A tyrosine sits on one helix of chorismate mutase from Methanobacteriaceae, where both chains of an antibody Fv meet it.

The target sequence is: MEHQSLNKERFKDLENSKKILEDSRREIDQIDSELIDLIQKRTSLAKDIVMAKIALDMDIYDESREKLIYEKIIKIANDKDLNENIRNSIIEIVNILTSLSKSEQKKIIDKNL

The starting design is: VH: QVQLQQSGPRLVRPSQTLSLTCAISGDSVSSSVSIWSWIRQSPSRGLEWLGRTSYQYKWDNEYAVSVKSRITVNPDTSRNQFTLQLNSVTPEDTALYYCARSNNGFFPIMFDYWGQGTLVTVSS VL: QSALTQPASVSGSPGQSITISCTGTSSDVRSGDGATWYQQHPDKAPKVLLYYADKRPSGVSSRFSGSKSGNTASLTISGLQAEDQADYHCSSRASGDTWVFGGGTKLTVL

In silico complex, binder last:
């Protein structure tokens, strides 16, 4: 009874079910490729961010900016009517991406001591 | 659920080394999103952050200026714990010692889990 | 000298509102959006009440609220109750990727 939102008529034909599975897997593969590209692009901004922070005499930690990003993520999740499990997962993913960006920034700072 | 369990001696003689251990369950000491700190509390100074260890692209440590010359915080990945060593203690180091976790990302920024506390007395 | 200044004590009667301030003492120590508030009852570890100055963790009563203005963060407790009698600490980030705490405020409920 889980997945009661599934359209059972759509899945009653074995050949149609096989096609849906194959199409879904292909779409996931494309999405995963796009996610990796976006993560790489997001992470690559660490150099520009840290160099700008150095020029502006700023700490790596910018609590006001981090608070704004946190609030934006929550607003996006609420606007999309995401359930709590998906919202909490997105917050965790963004937290990992933020930690990755800070790690790359610190690496650049350490290299240019 | 994350839990931090402290252990170590409660009485240390002046000039000796104070050593405390914080065992972690529900998280990993090597988690890239976690920062592992030692904090102490005394009536005269209140809460005082002492130092931390975290793993990002490498193990990284930072210490409060007031104790920087005497302190070491070490992770132990095999036992999933981290330790405090404070050298050359004096009675001014008598305090209630806590280990605590904070987040290395940007949501949220707080010490969200604390150990139970260890009262360490430095006396002859 | 604490890098964050809090009043040493504050008191109020049940049902009243009280406010505790936390102000950074130098240009390198700020008490703004990065302010975190903790409640500590006797013989217990501090517990987070607020983070990012005004955000509450799940399970913290809405009677606790926060605000910021310049280099000062404020904790307000409305509808004061006997169990609110505790020590209250603020913390913030300091330059060089470190943390600092205020001296703490003892709240007495009369």
């Amino acid at each position: 009874m889980e997945h009661q939102s599934l359209n059972k008529e759509r899945f009653k034909d074995l050949e149609n079910s096989k096609k849906i599975l194959e199409d879904s897997r292909r779409e996931i593969d494309q999405i995963d490729s796009e996610l990796i590209d976006l993560i790489q692009k997001r992470t690559s901004l660490a150099k520009d961010i840290v160099m700008a922070k150095i020029a502006l005499d700023m700490d790596i930690y910018d609590e006001s900016r981090e608070k704004l990003i946190y609030e934006k993520i929550i607003k996006i999740a609420n606007d999309k009517d995401l359930n709590e499990n998906i919202r909490n997962s997105i917050i965790e993913i963004v937290n990992i991406l933020t930690s990755l960006s800070k790690s790359e920034q610190k690496k650049i700072i350490d290299k240019n001591l | 659920q994350v839990q931090l369990q402290q252990s170590g001696p409660r009485l240390v003689r002046p000039s000796q080394t104070l050593s405390l251990t914080c065992a972690i369950s529900g998280d990993s000491v090597s988690s890239s999103v976690s920062i592992w700190s030692w904090i102490r509390q005394s009536p005269s100074r209140g809460l005082e952050w002492l130092g931390r260890t975290s793993y990002q692209y490498k193990w990284d440590n930072e210490y409060a200026v007031s104790v920087k010359s005497r302190i070491t915080v070490n992770p132990d990945t095999s036992r999933n714990q981290f330790t405090l060593q404070l050298n050359s203690v004096t009675p001014e180091d008598t305090a209630l010692y806590y280990c605590a976790r904070s987040n290395n990302g940007f949501f949220p920024i707080m010490f969200d889990y604390w150990g139970q506390g260890t009262l360490v007395t430095v006396s002859s | 000298q604490s890098a964050l200044t809090q009043p040493a004590s504050v008191s109020g009667s049940p049902g009243q509102s009280i406010t505790i301030s936390c102000t950074g003492t130098s240009s390198d120590v700020r008490s703004g959006d990065g302010a975190t508030w903790y409640q500590q009852h006797p013989d217990k570890a501090p517990k987070v009440l607020l983070y990012y100055a005004d955000k509450r963790p799940s399970g913290v009563s809405s009677r606790f609220s926060g605000s910021k203005s310049g280099n000062t963060a404020s904790l307000t407790i409305s509808g004061l109750q006997a169990e609110d009698q505790a020590d209250y600490h603020c913390s913030s980030r300091a330059s060089g990727d470190t943390w600092v705490f205020g001296g703490g405020t003892k709240l007495t409920v009369l």

Binder residues carry HC or LC for the heavy or light chain and are numbered sequentially along each; unprefixed residues belong to the target. All structures and outcomes here come from computation, not experiment.

That tyrosine, Tyr70, touches HC Phe106 and HC Phe107 in CDR-H3, as well as LC Tyr51. Nearby, Lys67 forms salt bridges with LC Asp33 and LC Asp54. Each variant is built on the best design so far, the template, and compared with it.

How would you characterise the outcome of HC F106L with LC D33Y? Predicted binding is impaired. The leucine keeps Ile69, Val94 and Thr98 but gives up Glu66 and Tyr70. In CDR-L1, the new tyrosine rests against Ser64 without the aspartate's hydrogen bond to it or salt bridge to Lys67, a plausible cost.

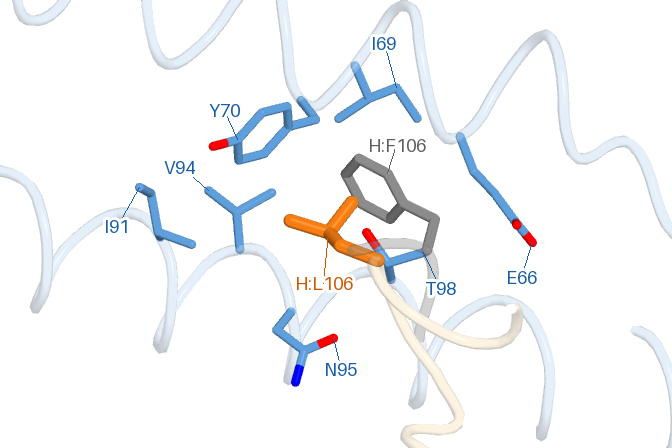
HC F106L is shown among Ile69, Tyr70, Val94 and Thr98, with the old side chain gray, the new one orange and target residues blue. Only one of the repeated predictions is pictured each time, with dashes for its possible hydrogen bonds; the discussion ignores those that don't recur across predictions.

Does HC N104W with LC K55I improve or worsen binding? Neither; the prediction looks neutral. The tryptophan trades a hydrogen bond to Ser99 for contact with Tyr61 and a backbone bond to Lys102. In CDR-L2, isoleucine exchanges the Glu71 salt bridge for packing against Lys67 and Tyr70. Gains and losses may cancel, and the template stays.

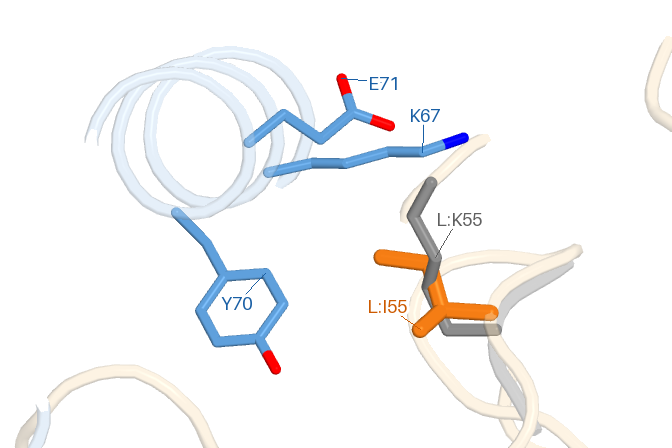
LC K55I is shown beside Lys67, Tyr70 and Glu71.

After HC N104M and LC G34P, is this a worse binder than the template? Yes, it is predicted to be far worse. In the template, HC Asn104 hydrogen-bonds to Ser99 and LC Gly34 grazes Glu63. The variant cannot be placed reliably on the target, so contacts offer no explanation, though proline might distort CDR-L1.

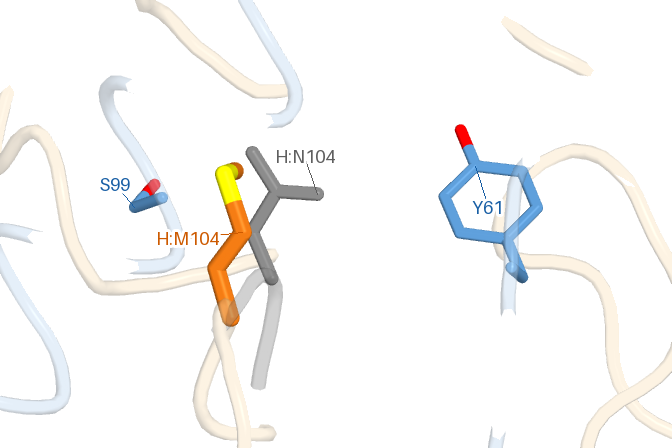
HC N104M is shown near Tyr61 and Ser99.

How does HC F106V with LC D33V compare with the template? Its computed affinity falls short. HC Val106 reaches neither Tyr70 nor Val94, and LC Val33 loses the bonds to Ser64 and Lys67. Hydrogen bonds elsewhere, including that from HC Asn103 to Asn95, also disappear. Either mutation could be responsible.

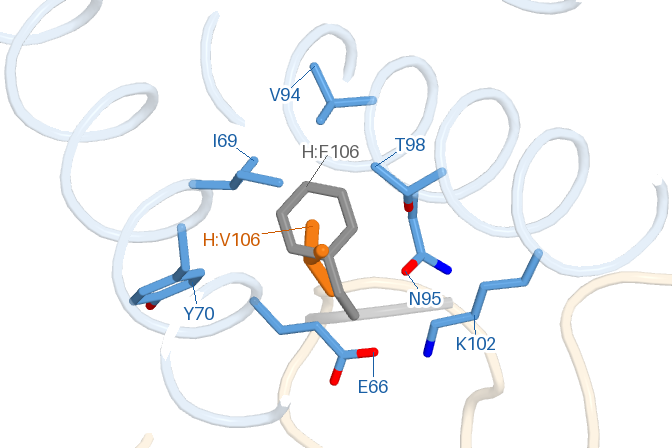
HC F106V is shown among Glu66, Ile69, Tyr70, Val94 and Thr98.

HC G105E with HC F107L: keep or toss? Toss; predicted binding worsens greatly. The glycine's backbone bonds to Lys102 in the template, and the phenylalanine lies against Tyr70. No trustworthy complex emerges for the variant, so crowding by the glutamate is only a guess.

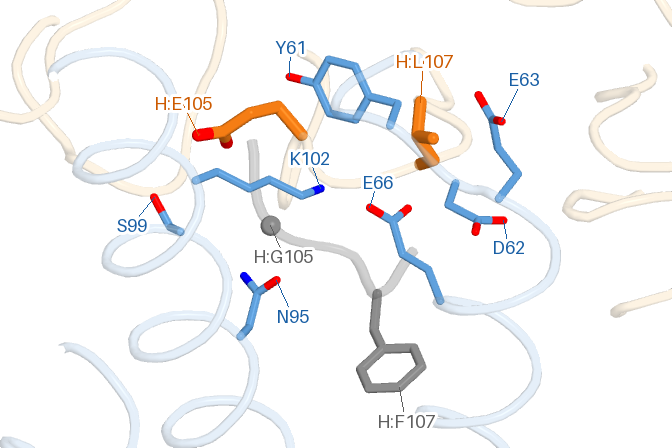
HC G105E and HC F107L are laid onto the template's pose near Tyr61, Glu66, Ser99 and Lys102.

What is the binding outcome of HC G105S with HC F106Q? It is severely impaired in the prediction. The template's contacts with Lys102 and the patch around Ile69 and Val94 cannot be followed, because the variant's position is uncertain. Glutamine may be too polar for that patch, or the loop may need its glycine.

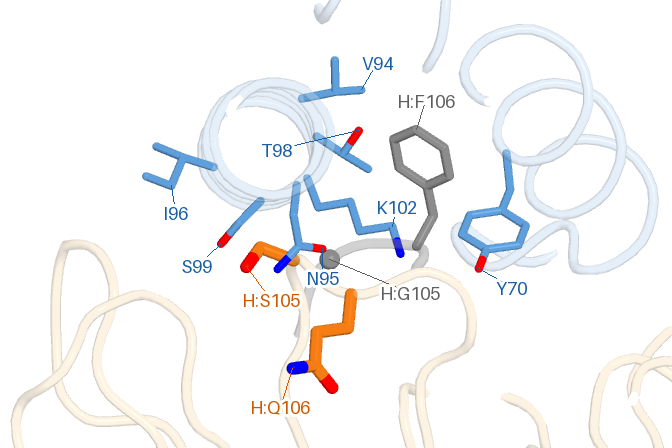
HC G105S and HC F106Q are laid onto the template's pose near Tyr70, Val94, Thr98 and Lys102.

Can you tell whether HC F106L with LC A35L improves or worsens binding? It improves predicted binding, and both mutations enter the template. As before, HC Leu106 leaves Glu66 and Tyr70 and nestles against Ile69, Val94, Asn95 and Thr98, while HC Pro108 meets Glu66. The difference from the first variant therefore seems to lie in CDR-L1, where LC Asp33 now survives. LC Leu35, like the alanine, has no lasting target contact, so any help from it is presumably indirect.

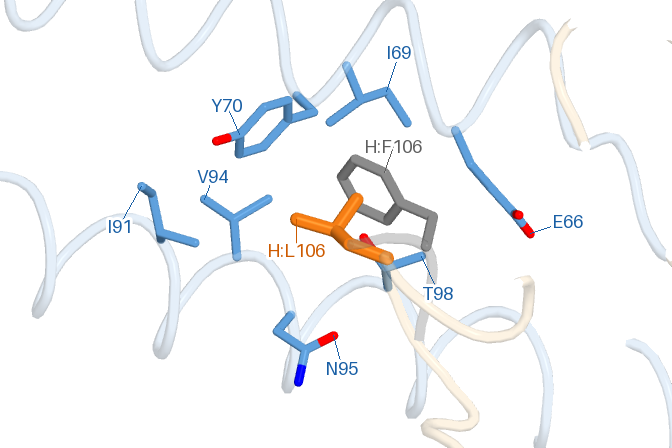
HC F106L is shown among Ile69, Val94, Asn95 and Thr98.

Do LC D54Y and LC G96W leave a worse binder than the template? Yes, a far worse one by computation, with no dependable bound structure. The tyrosine removes a charge that pairs with Lys67, while tryptophan adds bulk at a CDR-L3 position without regular target contact. Either might do the damage.

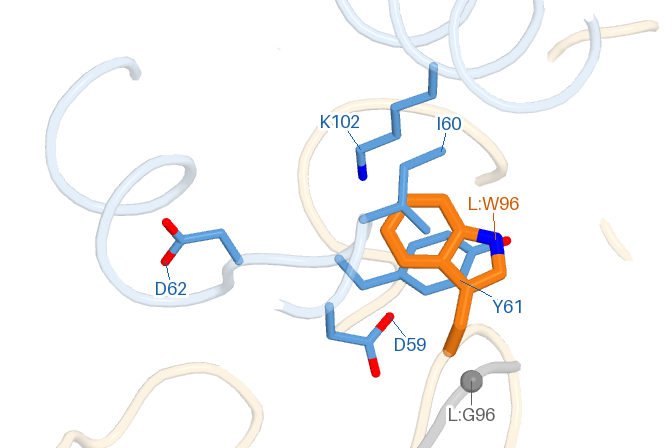
LC G96W is laid onto the template's pose near Asp59, Tyr61 and Asp62.

How does HC P108S measure up in affinity? It is predicted to outperform the template, and replaces it. Proline merely leans on Glu66, whereas serine hydrogen-bonds to it through both side chain and backbone and also touches Tyr61. HC Asn104 gains a bond to Tyr61, and LC Tyr52 one to Glu66. This lone mutation probably helps by offering the carboxylate hydrogen-bond donors that proline lacks.

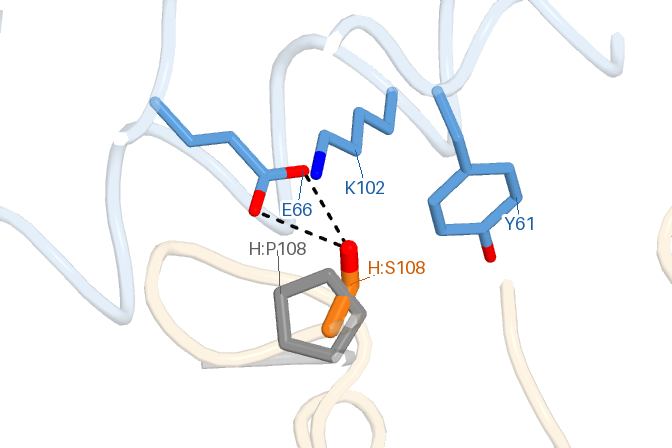
HC P108S is shown with Tyr61, Glu66 and Lys102.

HC I109S with LC Y51F: keep or toss? Keep both; modelled binding improves. At the framework position, phenylalanine packs against Tyr70 where the tyrosine hydrogen-bonds to it. In CDR-H3, the smaller serine nearly lets go of Glu63, while the backbones of HC Leu106 and HC Phe107 gain bonds to Thr98 and Glu66, respectively. Some outlying contacts fade, but the loop may sit better; neither mutation can claim the credit alone.

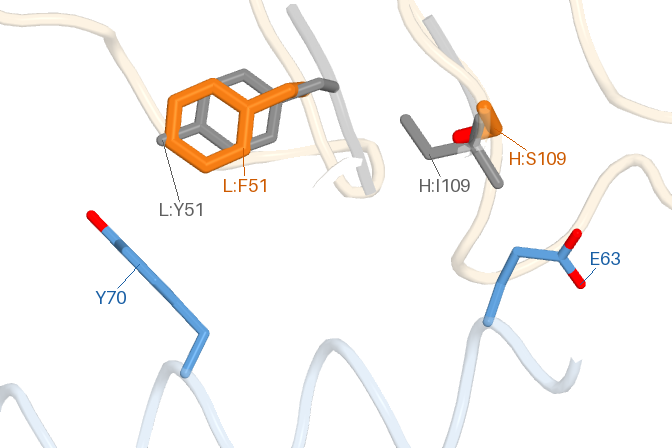
LC Y51F and HC I109S are shown with Glu63 and Tyr70.

What becomes of binding with HC I35V and LC K55L? It is computed to be essentially unchanged, so the template stands. Valine drops a faint CDR-H1 contact with Tyr61. Leucine keeps Tyr70 and swaps the Glu71 salt bridge for contact with Lys67, again suggesting that packing can stand in for this charge pair.

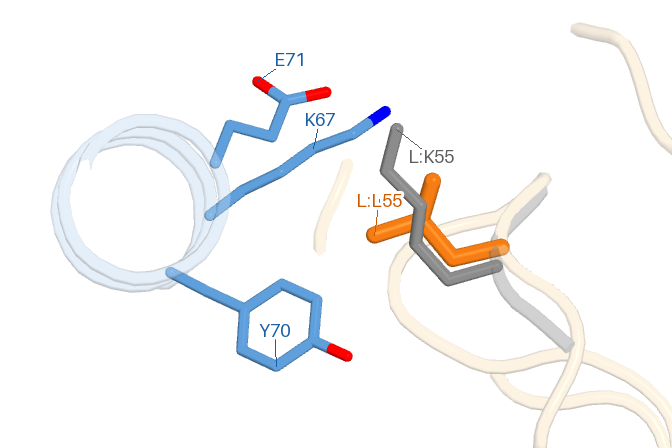
LC K55L is shown beside Lys67, Tyr70 and Glu71.

Does HC N104G with LC G34R help or hurt? It hurts predicted binding badly. Glycine gives up the asparagine's hydrogen bonds to Tyr61, Ser99 and Lys102, and the neighbouring backbone bonds to Thr98 and Glu66 go too. The arginine reaches Glu63 but forms no salt bridge. A loosened CDR-H3 could explain this, as could the loss of LC Gly34.

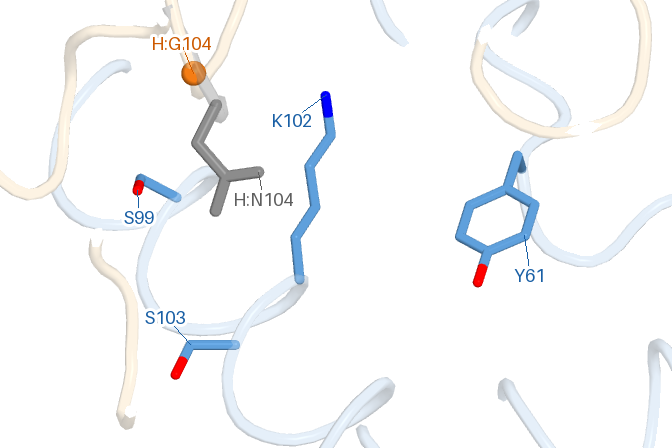
HC N104G is shown among Tyr61, Ser99, Lys102 and Ser103.

With HC N103S, is the binder worse than the template? No, it is expected to bind about the same, and the mutation is not carried forward. Serine preserves the asparagine's hydrogen bond to Asn95, which may be all this CDR-H3 position needs.

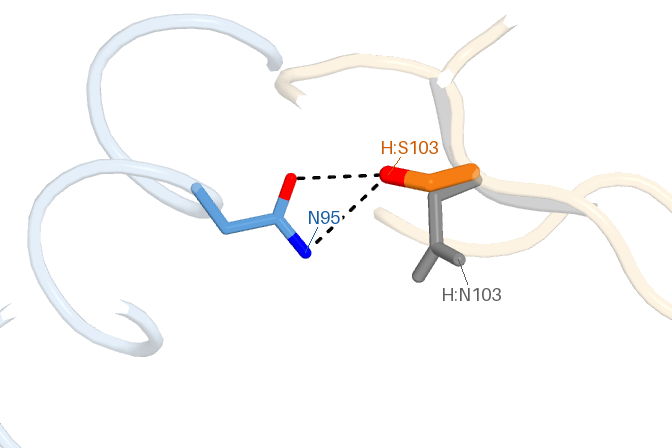
HC N103S is shown beside Asn95.

Where does LC F51V with LC Y52I stand against the template? Its modelled affinity falls far short. Valine no longer reaches Tyr70. In CDR-L2, isoleucine keeps only packing against Lys67, losing the tyrosine's hydrogen bonds and its contact with Glu66 and Tyr70. These branched side chains appear too short to cover the helix as the rings do.

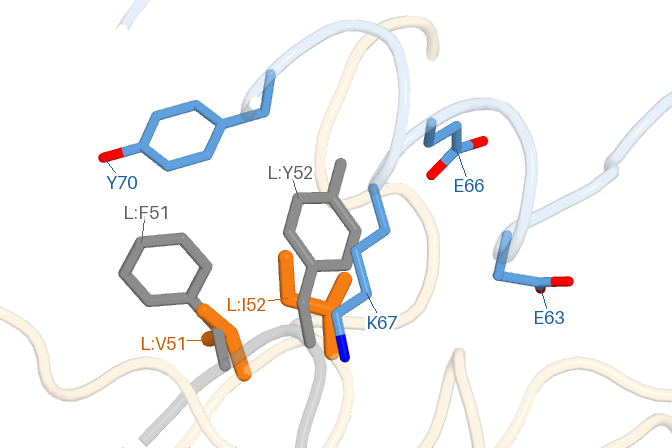
LC F51V and LC Y52I are shown with Glu66, Lys67 and Tyr70.

HC S108P with LC K55R: keep or toss? Toss; computed binding worsens sharply. Arginine reproduces the lysine's contacts with Tyr70 and Glu71. Proline, however, forfeits the serine's hydrogen bonds to Glu66, and HC Asn104 loses its bond to Tyr61. Since the opposite mutation helps on its own, proline is the likelier cause.

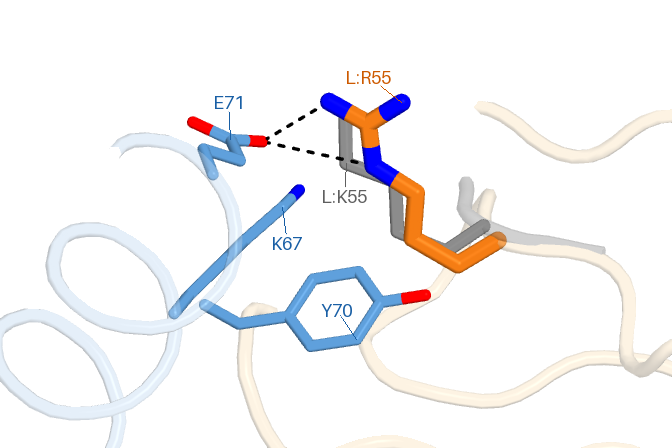
LC K55R is shown beside Lys67, Tyr70 and Glu71.

How would you describe the effect of HC N103V? Predicted binding is impaired. Valine only brushes Asn95 and cannot hydrogen-bond through its side chain. The HC Phe107 bond to Glu66 and the LC Arg93 salt bridge to Glu63 also vanish. With serine tolerated here, polarity seems to matter more than size.

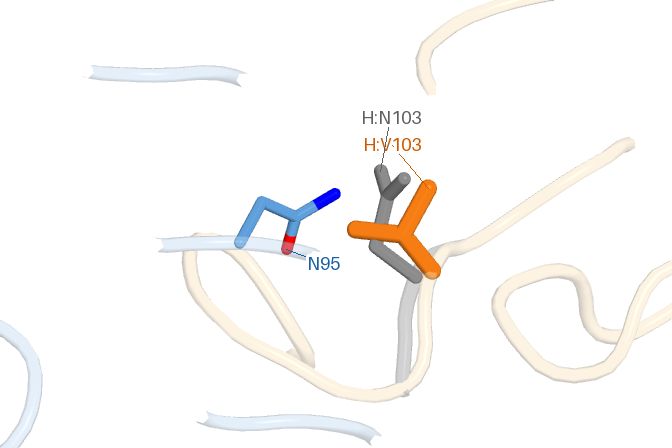
HC N103V is shown beside Asn95.

The best design overall carries HC F106L, HC P108S, HC I109S, LC A35L and LC Y51F. It is predicted to bind far better than the start, with a confidently modelled interface.

Its sequence is: VH: QVQLQQSGPRLVRPSQTLSLTCAISGDSVSSSVSIWSWIRQSPSRGLEWLGRTSYQYKWDNEYAVSVKSRITVNPDTSRNQFTLQLNSVTPEDTALYYCARSNNGLFSSMFDYWGQGTLVTVSS VL: QSALTQPASVSGSPGQSITISCTGTSSDVRSGDGLTWYQQHPDKAPKVLLFYADKRPSGVSSRFSGSKSGNTASLTISGLQAEDQADYHCSSRASGDTWVFGGGTKLTVL

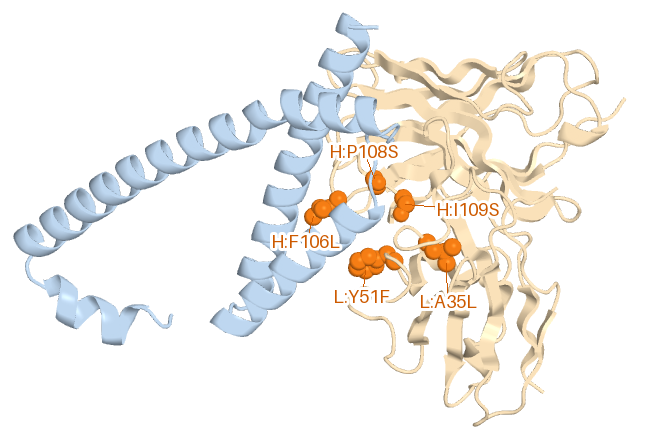
The whole final complex is shown with the target pale blue, the binder pale orange and side chains that differ from the start as orange spheres.

What, then, does this target want? The predictions favor a CDR-H3 that combines nonpolar packing with hydrogen bonds. HC Leu106 covers Ile69 and Val94, and HC Phe107 covers Tyr70 and Ile91. Around them, small polar side chains suit the site: asparagine or serine at HC 103 for Asn95 and, most clearly, serine at HC 108 for Glu66. HC Asn104 links Tyr61 and Ser99, although tryptophan there is tolerated in one pairing. On the light chain, the models favor aromatic rings at LC 51 and LC 52 against the Tyr70 helix and aspartates at LC 33 and LC 54 for Lys67, while LC 55 appears to accept either lysine or an aliphatic side chain.

The predictions argue against proline at HC 108 and valine at HC 103. On the less direct evidence of paired mutations, they also discourage replacing HC Gly105 or LC Gly34, removing the charges that face Lys67, or shrinking the light-chain rings beside Tyr70.